Q: What chemical problem does this site on the lineage-specific thermal regulator protein from Bacillaceae pose?

A: It mixes charged side chains, exposed backbone and aromatic rings across helices, strands and loops. A binder must cover the greasy parts without stranding the polar ones. The structures and effects here are all computed: a prediction, not an assay, decides each outcome.

Q: The target sequence is: MMDERLKRLKHSLDETALGRLRFSEEKMETVINHIRKQEGERDIDVLLVVFQLLVYKKNGHHLTQQLRVRGITRFDGEEGRLYLLLHKLENQSYLSSSWESDVKYYRLTPKGQRLLKKYETTPGTKKTLFQPLLESVIHV

The starting 68-residue minibinder is: MTKREKFKKDFKLMKELAERYPEDYPSPELAERILKAFKEFEEELDKSDDDNVDELQKSFYSFFLKYI

A model of the two together, with the target as the first chain:
Amino acid sequence: MMDERLKRLKHSLDETALGRLRFSEEKMETVINHIRKQEGERDIDVLLVVFQLLVYKKNGHHLTQQLRVRGITRFDGEEGRLYLLLHKLENQSYLSSSWESDVKYYRLTPKGQRLLKKYETTPGTKKTLFQPLLESVIHV
Amino acid sequence: MTKREKFKKDFKLMKELAERYPEDYPSPELAERILKAFKEFEEELDKSDDDNVDELQKSFYSFFLKYI
């Protein structure tokens, strides 16, 4: 009785093992493609959080700290990449900078505010709105 | 790339951007001070190795993130 159940389970697992091998390879490729997609979407999420954080002006040090609070650690040990991103966004008129007491601050421009507002009022448009910007600020 | 090589690459780009728009500084005195500090940090970075570059990087970011 126990041997018959084990036999049937073993046979089912053997047939499922062939399907699992194929399914595992399909799942692995799906996972790899999902990881590649998520890396691009994480970059979009970083842009979105930068926009959200710069509704009120912040210096680079404060912005770095607030990105960490939001769980964004990609700039840890590479804070120069955040500085370069901010300058690219300023060159495209999404940000402006100002000086107070010899400290440089960044803030969204009206152009940047309009992009953020479109996202906030039209859920599900994150990729459509931010992907072109992401591609323009990624390394040349 | 090593940590040192990554920081040198980023530092060079940041230095080029800081030099590109000198009119964006609030005074000529601050501009001179910041650009001189970039030169001094570049010299220290060139003397650095993988053992001490982390302290140089922390020192640079603690000073410069509010200016750049």
């Amino acid at each position: 009785m126990m041997d018959e159940r084990l036999k049937r389970l073993k046979h089912s697992l053997d047939e499922t093992a062939l399907g699992r091998l194929r399914f595992s390879e399909e799942k692995m490729e799906t996972v790899i493609n999902h990881i590649r997609k998520q890396e691009g979407e994480r970059d979009i999420d970083v842009l979105l959080v930068v926009f959200q954080l710069l509704v009120y002006k912040k210096n680079g040090h404060h912005l770095t700290q607030q990105l960490r609070v939001r769980g964004i650690t990609r700039f840890d040990g590479e804070e120069g990449r955040l500085y370069l991103l901010l300058h690219k966004l300023e060159n495209q008129s999404y940000l402006s900078s100002s000086w107070e007491s010899d400290v440089k601050y960044y803030r969204l421009t009206p152009k940047g505010q309009r992009l953020l507002k479109k996202y906030e009022t039209t859920p599900g448009t994150k990729k459509t709105l931010f992907q072109p910007l992401l591609e323009s600020v990624i390394h040349v | 790339m090593t940590k040192r090589e990554k920081f040198k690459k980023d530092f060079k780009l940041m230095k080029e951007l800081a030099e590109r728009y000198p009119e964006d500084y609030p005074s000529p005195e601050l501009a001179e001070r910041i650009l001189k500090a970039f030169k001094e940090f570049e010299e220290e970075l060139d003397k650095s190795d993988d053992d001490n570059v982390d302290e140089l990087q922390k020192s640079f970011y603690s000073f410069f993130l509010k200016y750049i």

How do they meet?

A: The binder's first helix lies along the target from Glu78 to His87. Binder residues 24 to 26 gather at target Trp99, and the end of the third helix reaches target Tyr83 and the strand around Lys104. Each mutant is compared with the reference, the best design so far.

Q: In which direction do D10N, P26D and L30N push predicted binding?

A: Downward, with no reliable pose. Binder Asp10 had a salt bridge to target Arg81, while Pro26 and Leu30 lay against target Trp99. Removing that charge and putting polar groups beside the ring could both hurt.

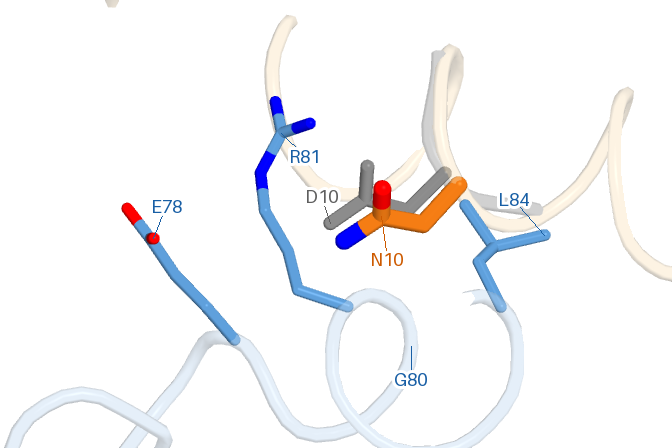
D10N, overlaid on the earlier pose near target Glu78, Arg81 and Leu84, with the old side chain gray, the new one orange and target residues blue. In every panel, a dashed line is a polar contact in that particular model; only those that persist from model to model count as bonds in the text.

Q: Consider S62K with Y67F. Do they raise, lower or preserve predicted binding?

A: They raise it, and both enter the reference. Binder position 62 has no lasting contact either way. Phe67, lacking the hydroxyl, stays on target Trp99 but leaves Asp102. Binder Asp10 trades its salt bridge for a hydrogen bond to the target's Glu79 backbone. Neither mutation can be credited alone.

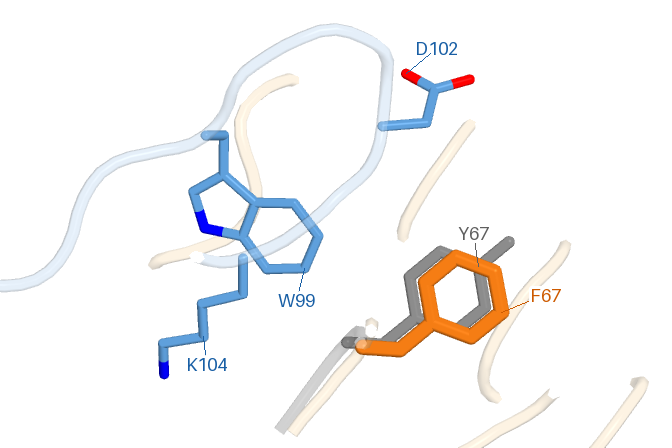
Y67F beside target Trp99, Asp102 and Lys104.

Q: Do L13Q, Y61H and I68V give better predicted affinity than the reference has?

A: No, far poorer. Binder Gln13 adds a hydrogen bond to the target's Arg81 backbone, and His61 keeps the tyrosine's contacts with target Glu79. Val68 still meets target Tyr83 but loses main-chain hydrogen bonds to His87 and Lys104, so the terminus may be less well seated.

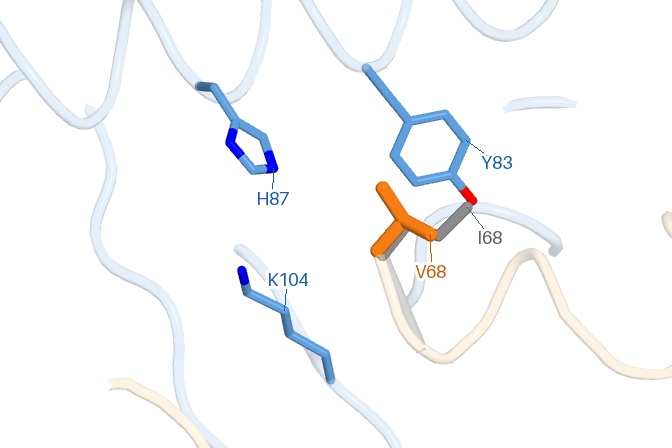
I68V near target Tyr83, His87 and Lys104.

Q: Which way do D10K, P26F and K66D move predicted binding?

A: Sharply downward, leaving no dependable pose. Binder Asp10 had hydrogen-bonded to the target backbone at Glu79 and Gly80, where lysine cannot serve as an acceptor. That is one plausible cause, but the binder residues facing target Trp99 and Val103 change too.

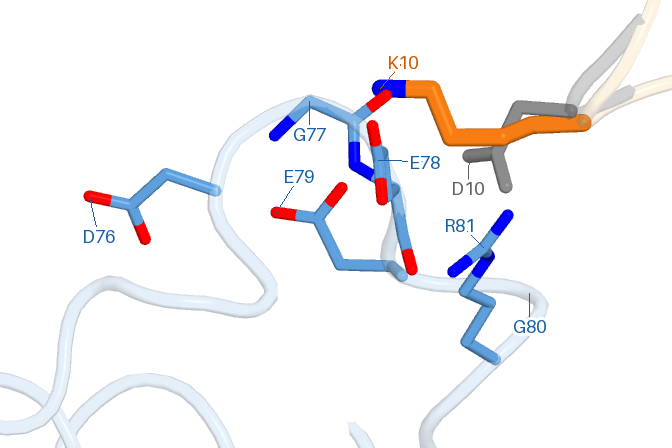
D10K, overlaid on the earlier pose by the target stretch from Asp76 to Arg81.

Q: Consider A31L. Is predicted binding raised, lowered or preserved?

A: Lowered. Neither side chain keeps contact with the target, yet binder Ile68 loses its main-chain hydrogen bond to target His87. The added bulk may disturb the binder's own packing; the contacts leave the cause open.

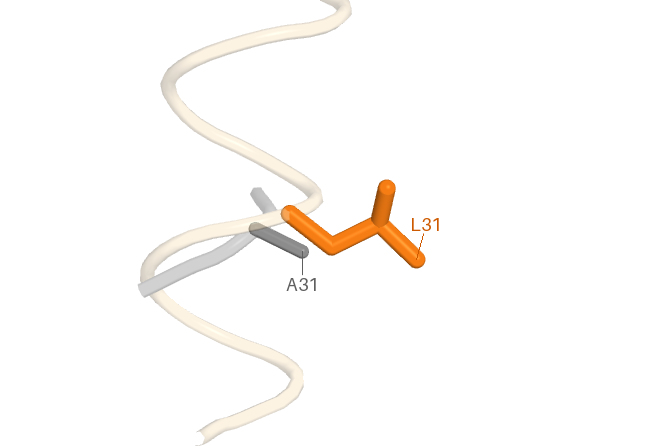
A31L, with no target residue close enough to draw.

Q: Does D24I improve predicted affinity?

A: No, it is far poorer, and the pose becomes uncertain. Binder Asp24 had bonded to target Trp99 through its main chain. Isoleucine has the same main-chain atoms, so perhaps its branched, greasy side chain disfavors the shape needed at this helix end.

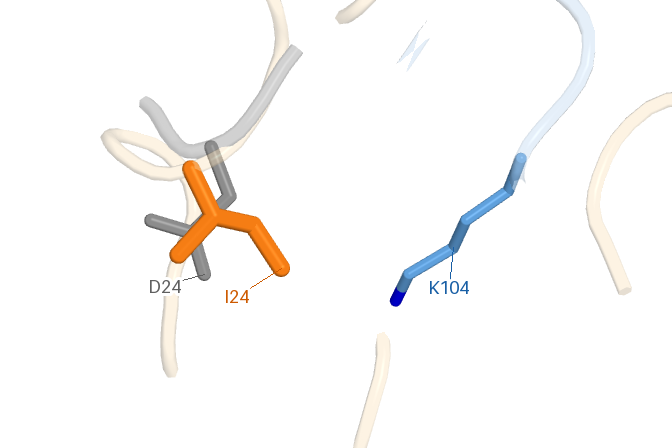
D24I near target Lys104.

Q: Where do Y61T, K66Y and I68E push predicted binding?

A: Far downward, with no trustworthy pose. The original binder residues touched target Glu79, Val103 and Tyr83, respectively. Threonine has less reach than tyrosine, and glutamate puts charge where hydrocarbon met a ring, but their effects cannot be separated.

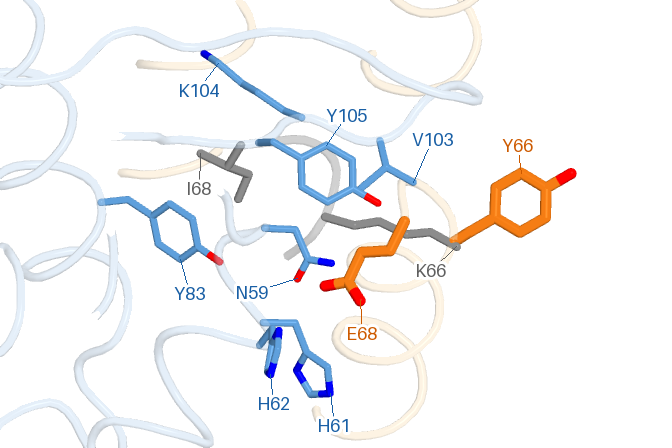
I68E and K66Y, overlaid on the earlier pose near target His61, Tyr83, Val103 and Lys104.

Q: Take K66D with F67Y. Do they raise, lower or preserve predicted binding?

A: They roughly preserve it, so the reference stays. Binder Asp66 still touches target Val103 and pairs backbones with Lys104, suggesting that its charge is secondary. Tyr67 stays on target Trp99. The pose shifts, and binder Asp10 exchanges its bonds to the target backbone for the Arg81 salt bridge.

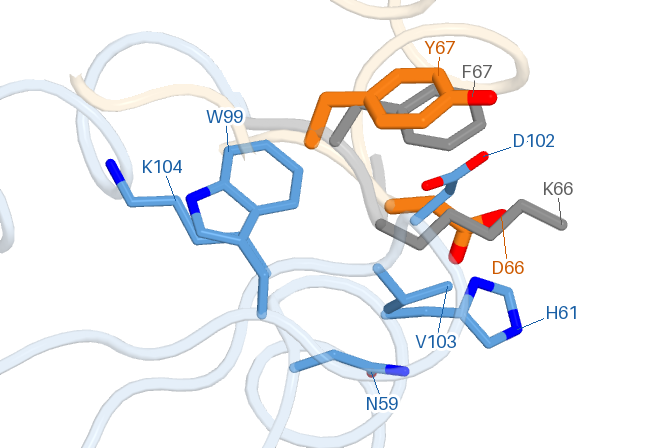
K66D and F67Y beside target Trp99, Asp102, Val103 and Lys104.

Q: Does I68V alone give better predicted affinity?

A: No, far poorer, with no convincing pose. Binder Ile68 had rested on target Tyr83 while its main chain bonded to His87, Lys104 and Tyr106. Valine is just one carbon smaller, so this anchor seems to need bulk. It could also account for the earlier loss with L13Q and Y61H.

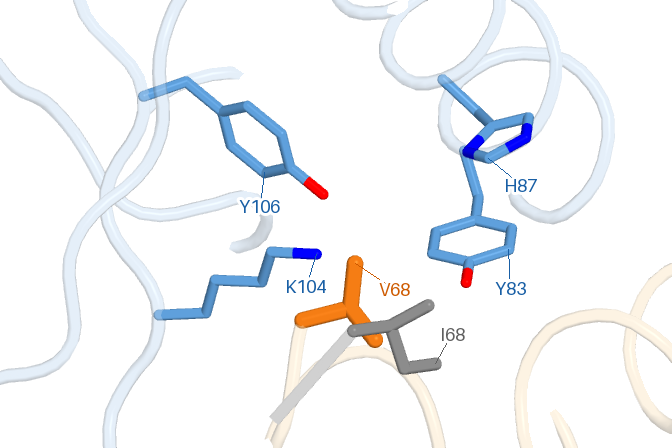
I68V among target Tyr83, His87, Lys104 and Tyr106.

Q: In which direction do M14L, L30A and F67Y push predicted binding?

A: Steeply downward, and no pose is assured. Flexible binder Met14 had fitted against target Glu79, Gly80 and Tyr83, and Leu30 against Trp99 and Asp102. Branching the former or shortening the latter may spoil the fit, whereas Tyr67 has been tolerated before.

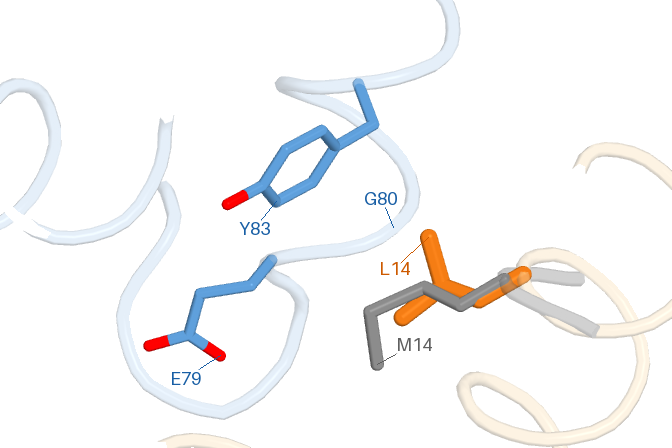
M14L, overlaid on the earlier pose by target Glu79, Gly80 and Tyr83.

Q: Consider L65M. What happens to predicted binding?

A: It falls. Binder Met65 retains the leucine's contacts with target Tyr83 and also reaches His61 and Glu79, but binder Ile68 loses its hydrogen bond to target His87. The longer side chain may nudge the terminus out of place despite touching more.

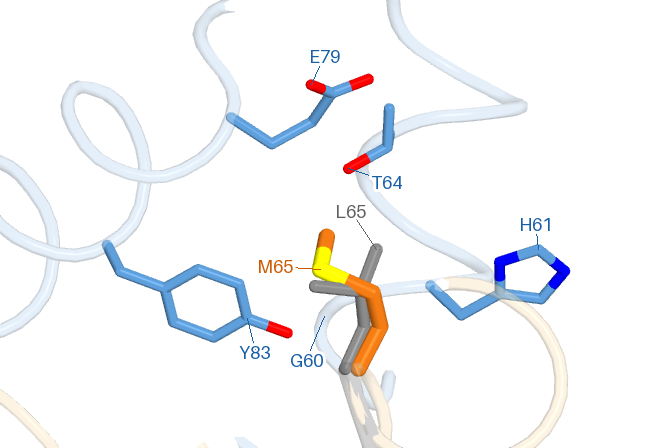
L65M near target His61, Glu79 and Tyr83.

Q: Do M14W and Y61R yield better predicted affinity?

A: No, much poorer. Binder Trp14 touches the same residues as methionine, though it may crowd them. Binder Arg61 forms a salt bridge with target Glu79 but also approaches target Arg68, where repulsion could offset the gain.

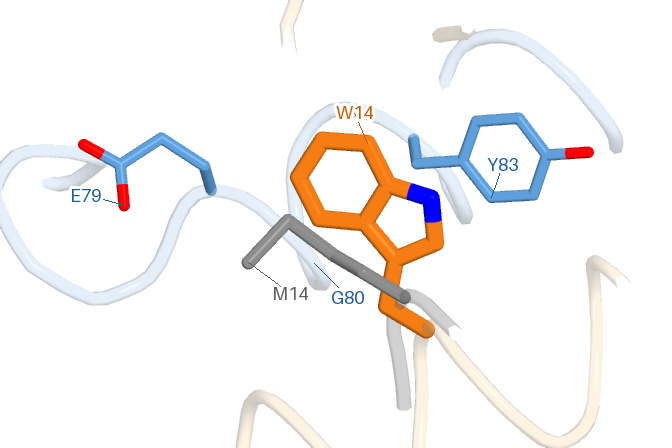
M14W against target Glu79, Gly80 and Tyr83.

Q: Which way do K6I, D10Q and K66P send predicted binding?

A: Far downward, in a shifted pose. Binder Ile6 gives up the salt bridge to target Glu78, and Gln10 only grazes the target, without the aspartate's hydrogen bonds. Pro66 keeps the contacts with target Val103 and Lys104, which points suspicion toward the first helix.

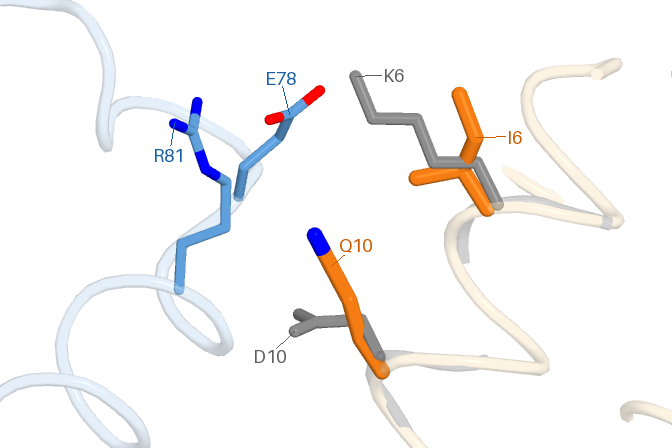
D10Q and K6I near target Glu78 and Arg81, with the old binder overlaid on the new pose.

Q: Consider K39D, L65G and I68F. Do they raise, lower or preserve predicted binding?

A: They raise it, and all join the reference. Binder position 39 stays off the target, and Gly65 merely brushes it. Phe68 lies on target Tyr83 and keeps the main-chain bond to Tyr106, though not those to His87 and Lys104. Binder Tyr21 now meets target His87, and Tyr61 bonds to the target's Gly77 backbone. Glycine may make room for the larger ring, but no mutant isolates that.

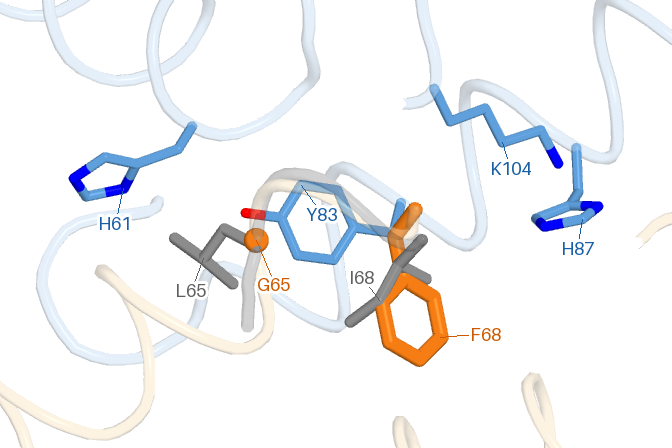
I68F and L65G near target His61, Tyr83, His87 and Lys104.

Q: Do D10Y, G65F and F68I give better predicted affinity than this reference?

A: No, far poorer. Binder Phe65 gains broad contact, including target Gly60, His61 and Leu82, and Ile68 keeps the terminal contacts. However, Tyr10 lies on target Arg81 and Leu84 without the aspartate's hydrogen bonds. The extra bulk may pry the helices out of position.

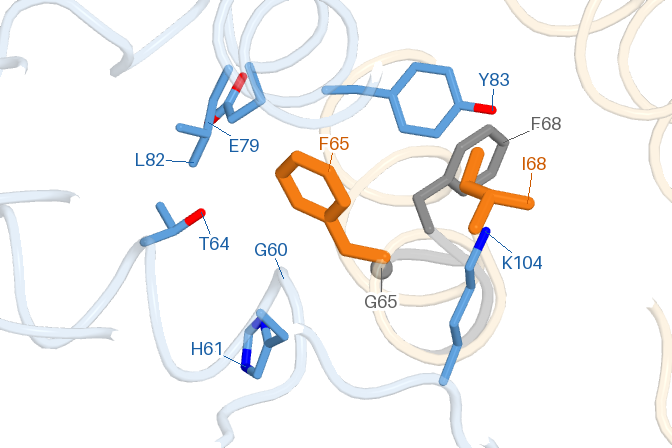
G65F and F68I near target Gly60, His61, Leu82 and Tyr83.

Q: In which direction do L30I, Q57M and F67M push predicted binding?

A: Downward, and the pose moves. Binder Ile30 loses hold of target Trp99 and Asp102, while Met57 lacks glutamine's hydrogen bond to the target's Gly77 backbone. Met67 still reaches target Trp99, but without a ring. Any of these could contribute.

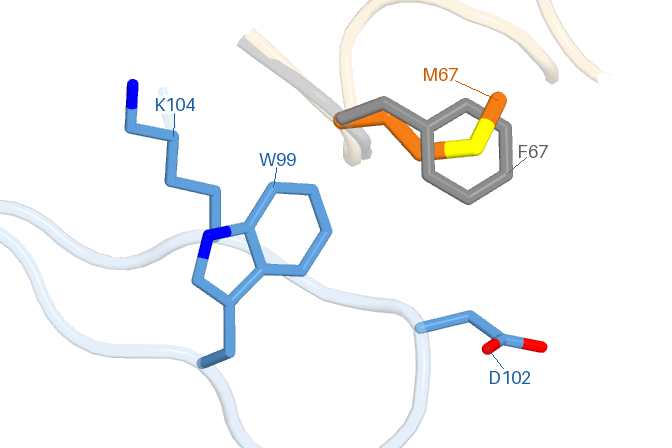
F67M beside target Trp99, Asp102 and Lys104.

Q: Consider P22K. Is predicted binding raised, lowered or preserved?

A: Raised, and the mutation enters the reference. Neither residue holds the target directly, but neighboring binder Tyr21 gains a hydrogen bond to target Asn91, while Leu30 leaves target Trp99. Removing the rigid proline may let the end of the first helix settle differently.

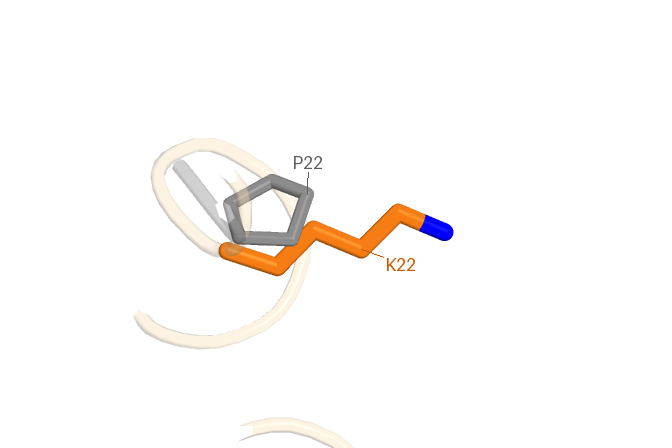
P22K, with no target residue within drawing range.

Q: Do D10N and L13V improve predicted affinity?

A: No, it is far poorer. Binder Asn10 keeps the hydrogen bond to the target's Gly80 backbone but loses the one to Glu79, and the shorter Val13 no longer reaches target Arg81. A regained salt bridge from binder Lys6 to target Glu78 apparently cannot compensate.

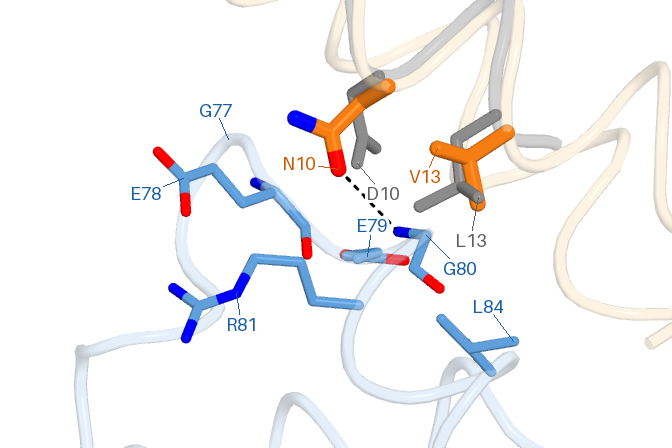
D10N and L13V beside target Glu78, Glu79, Gly80 and Arg81.

Q: Where do K12E, F38I and D51E push predicted binding?

A: Nowhere; it stays about level, and the reference stands. None of these binder positions has lasting target contact before or after, which may explain the tolerance. A new bond from binder Asp10 to the target's Arg81 backbone brings no clear benefit.

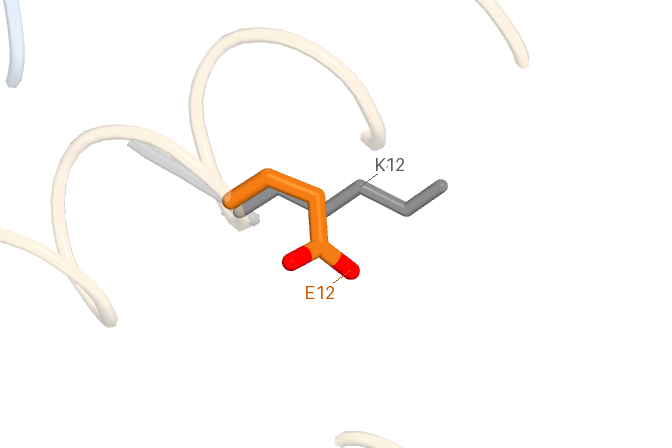
K12E, with no target residue near enough to show.

Q: Which design is best overall?

A: The one carrying P22K, K39D, S62K, L65G, Y67F and I68F. It is predicted to bind far better than the start, with a confidently modelled interface.

Its sequence is: MTKREKFKKDFKLMKELAERYKEDYPSPELAERILKAFDEFEEELDKSDDDNVDELQKSFYKFFGKFF

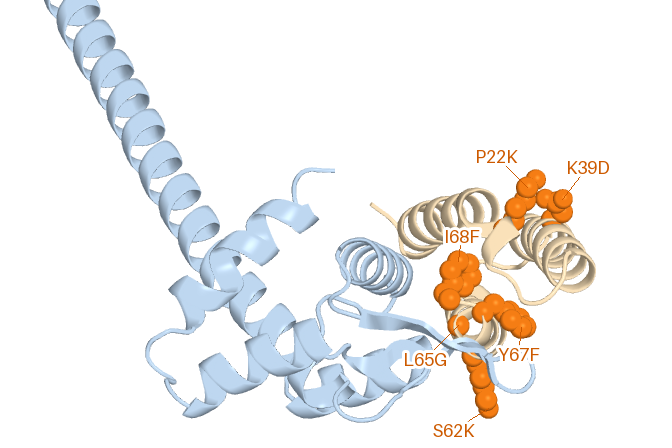
The final complex, with the target pale blue, the binder pale orange and side chains that differ from the start as orange spheres.

Q: What does this target want from a binder?

A: The predictions favor a large hydrophobic residue at binder position 68 against target Tyr83, best as phenylalanine alongside Gly65. They favor Asp10 bonding to the target backbone at Glu79 and Gly80; every mutant replacing it fares worse, though each carries other changes. Binder Leu13, Met14 and Leu17 supply hydrocarbon along that target helix, and Tyr21 reaches target His87 and Asn91, apparently helped by removing Pro22.

Around target Trp99, the favored arrangement is binder Asp24, Tyr25, Pro26 and an aromatic residue at 67. Binder Gln57 and Tyr61 offer hydrogen bonds to the target's Gly77 backbone, while position 66 seems to work mainly through its main chain.

The single mutations warn against valine at binder position 68, isoleucine at 24, leucine at 31 and methionine at 65. An added contact or salt bridge does not by itself mean stronger predicted binding.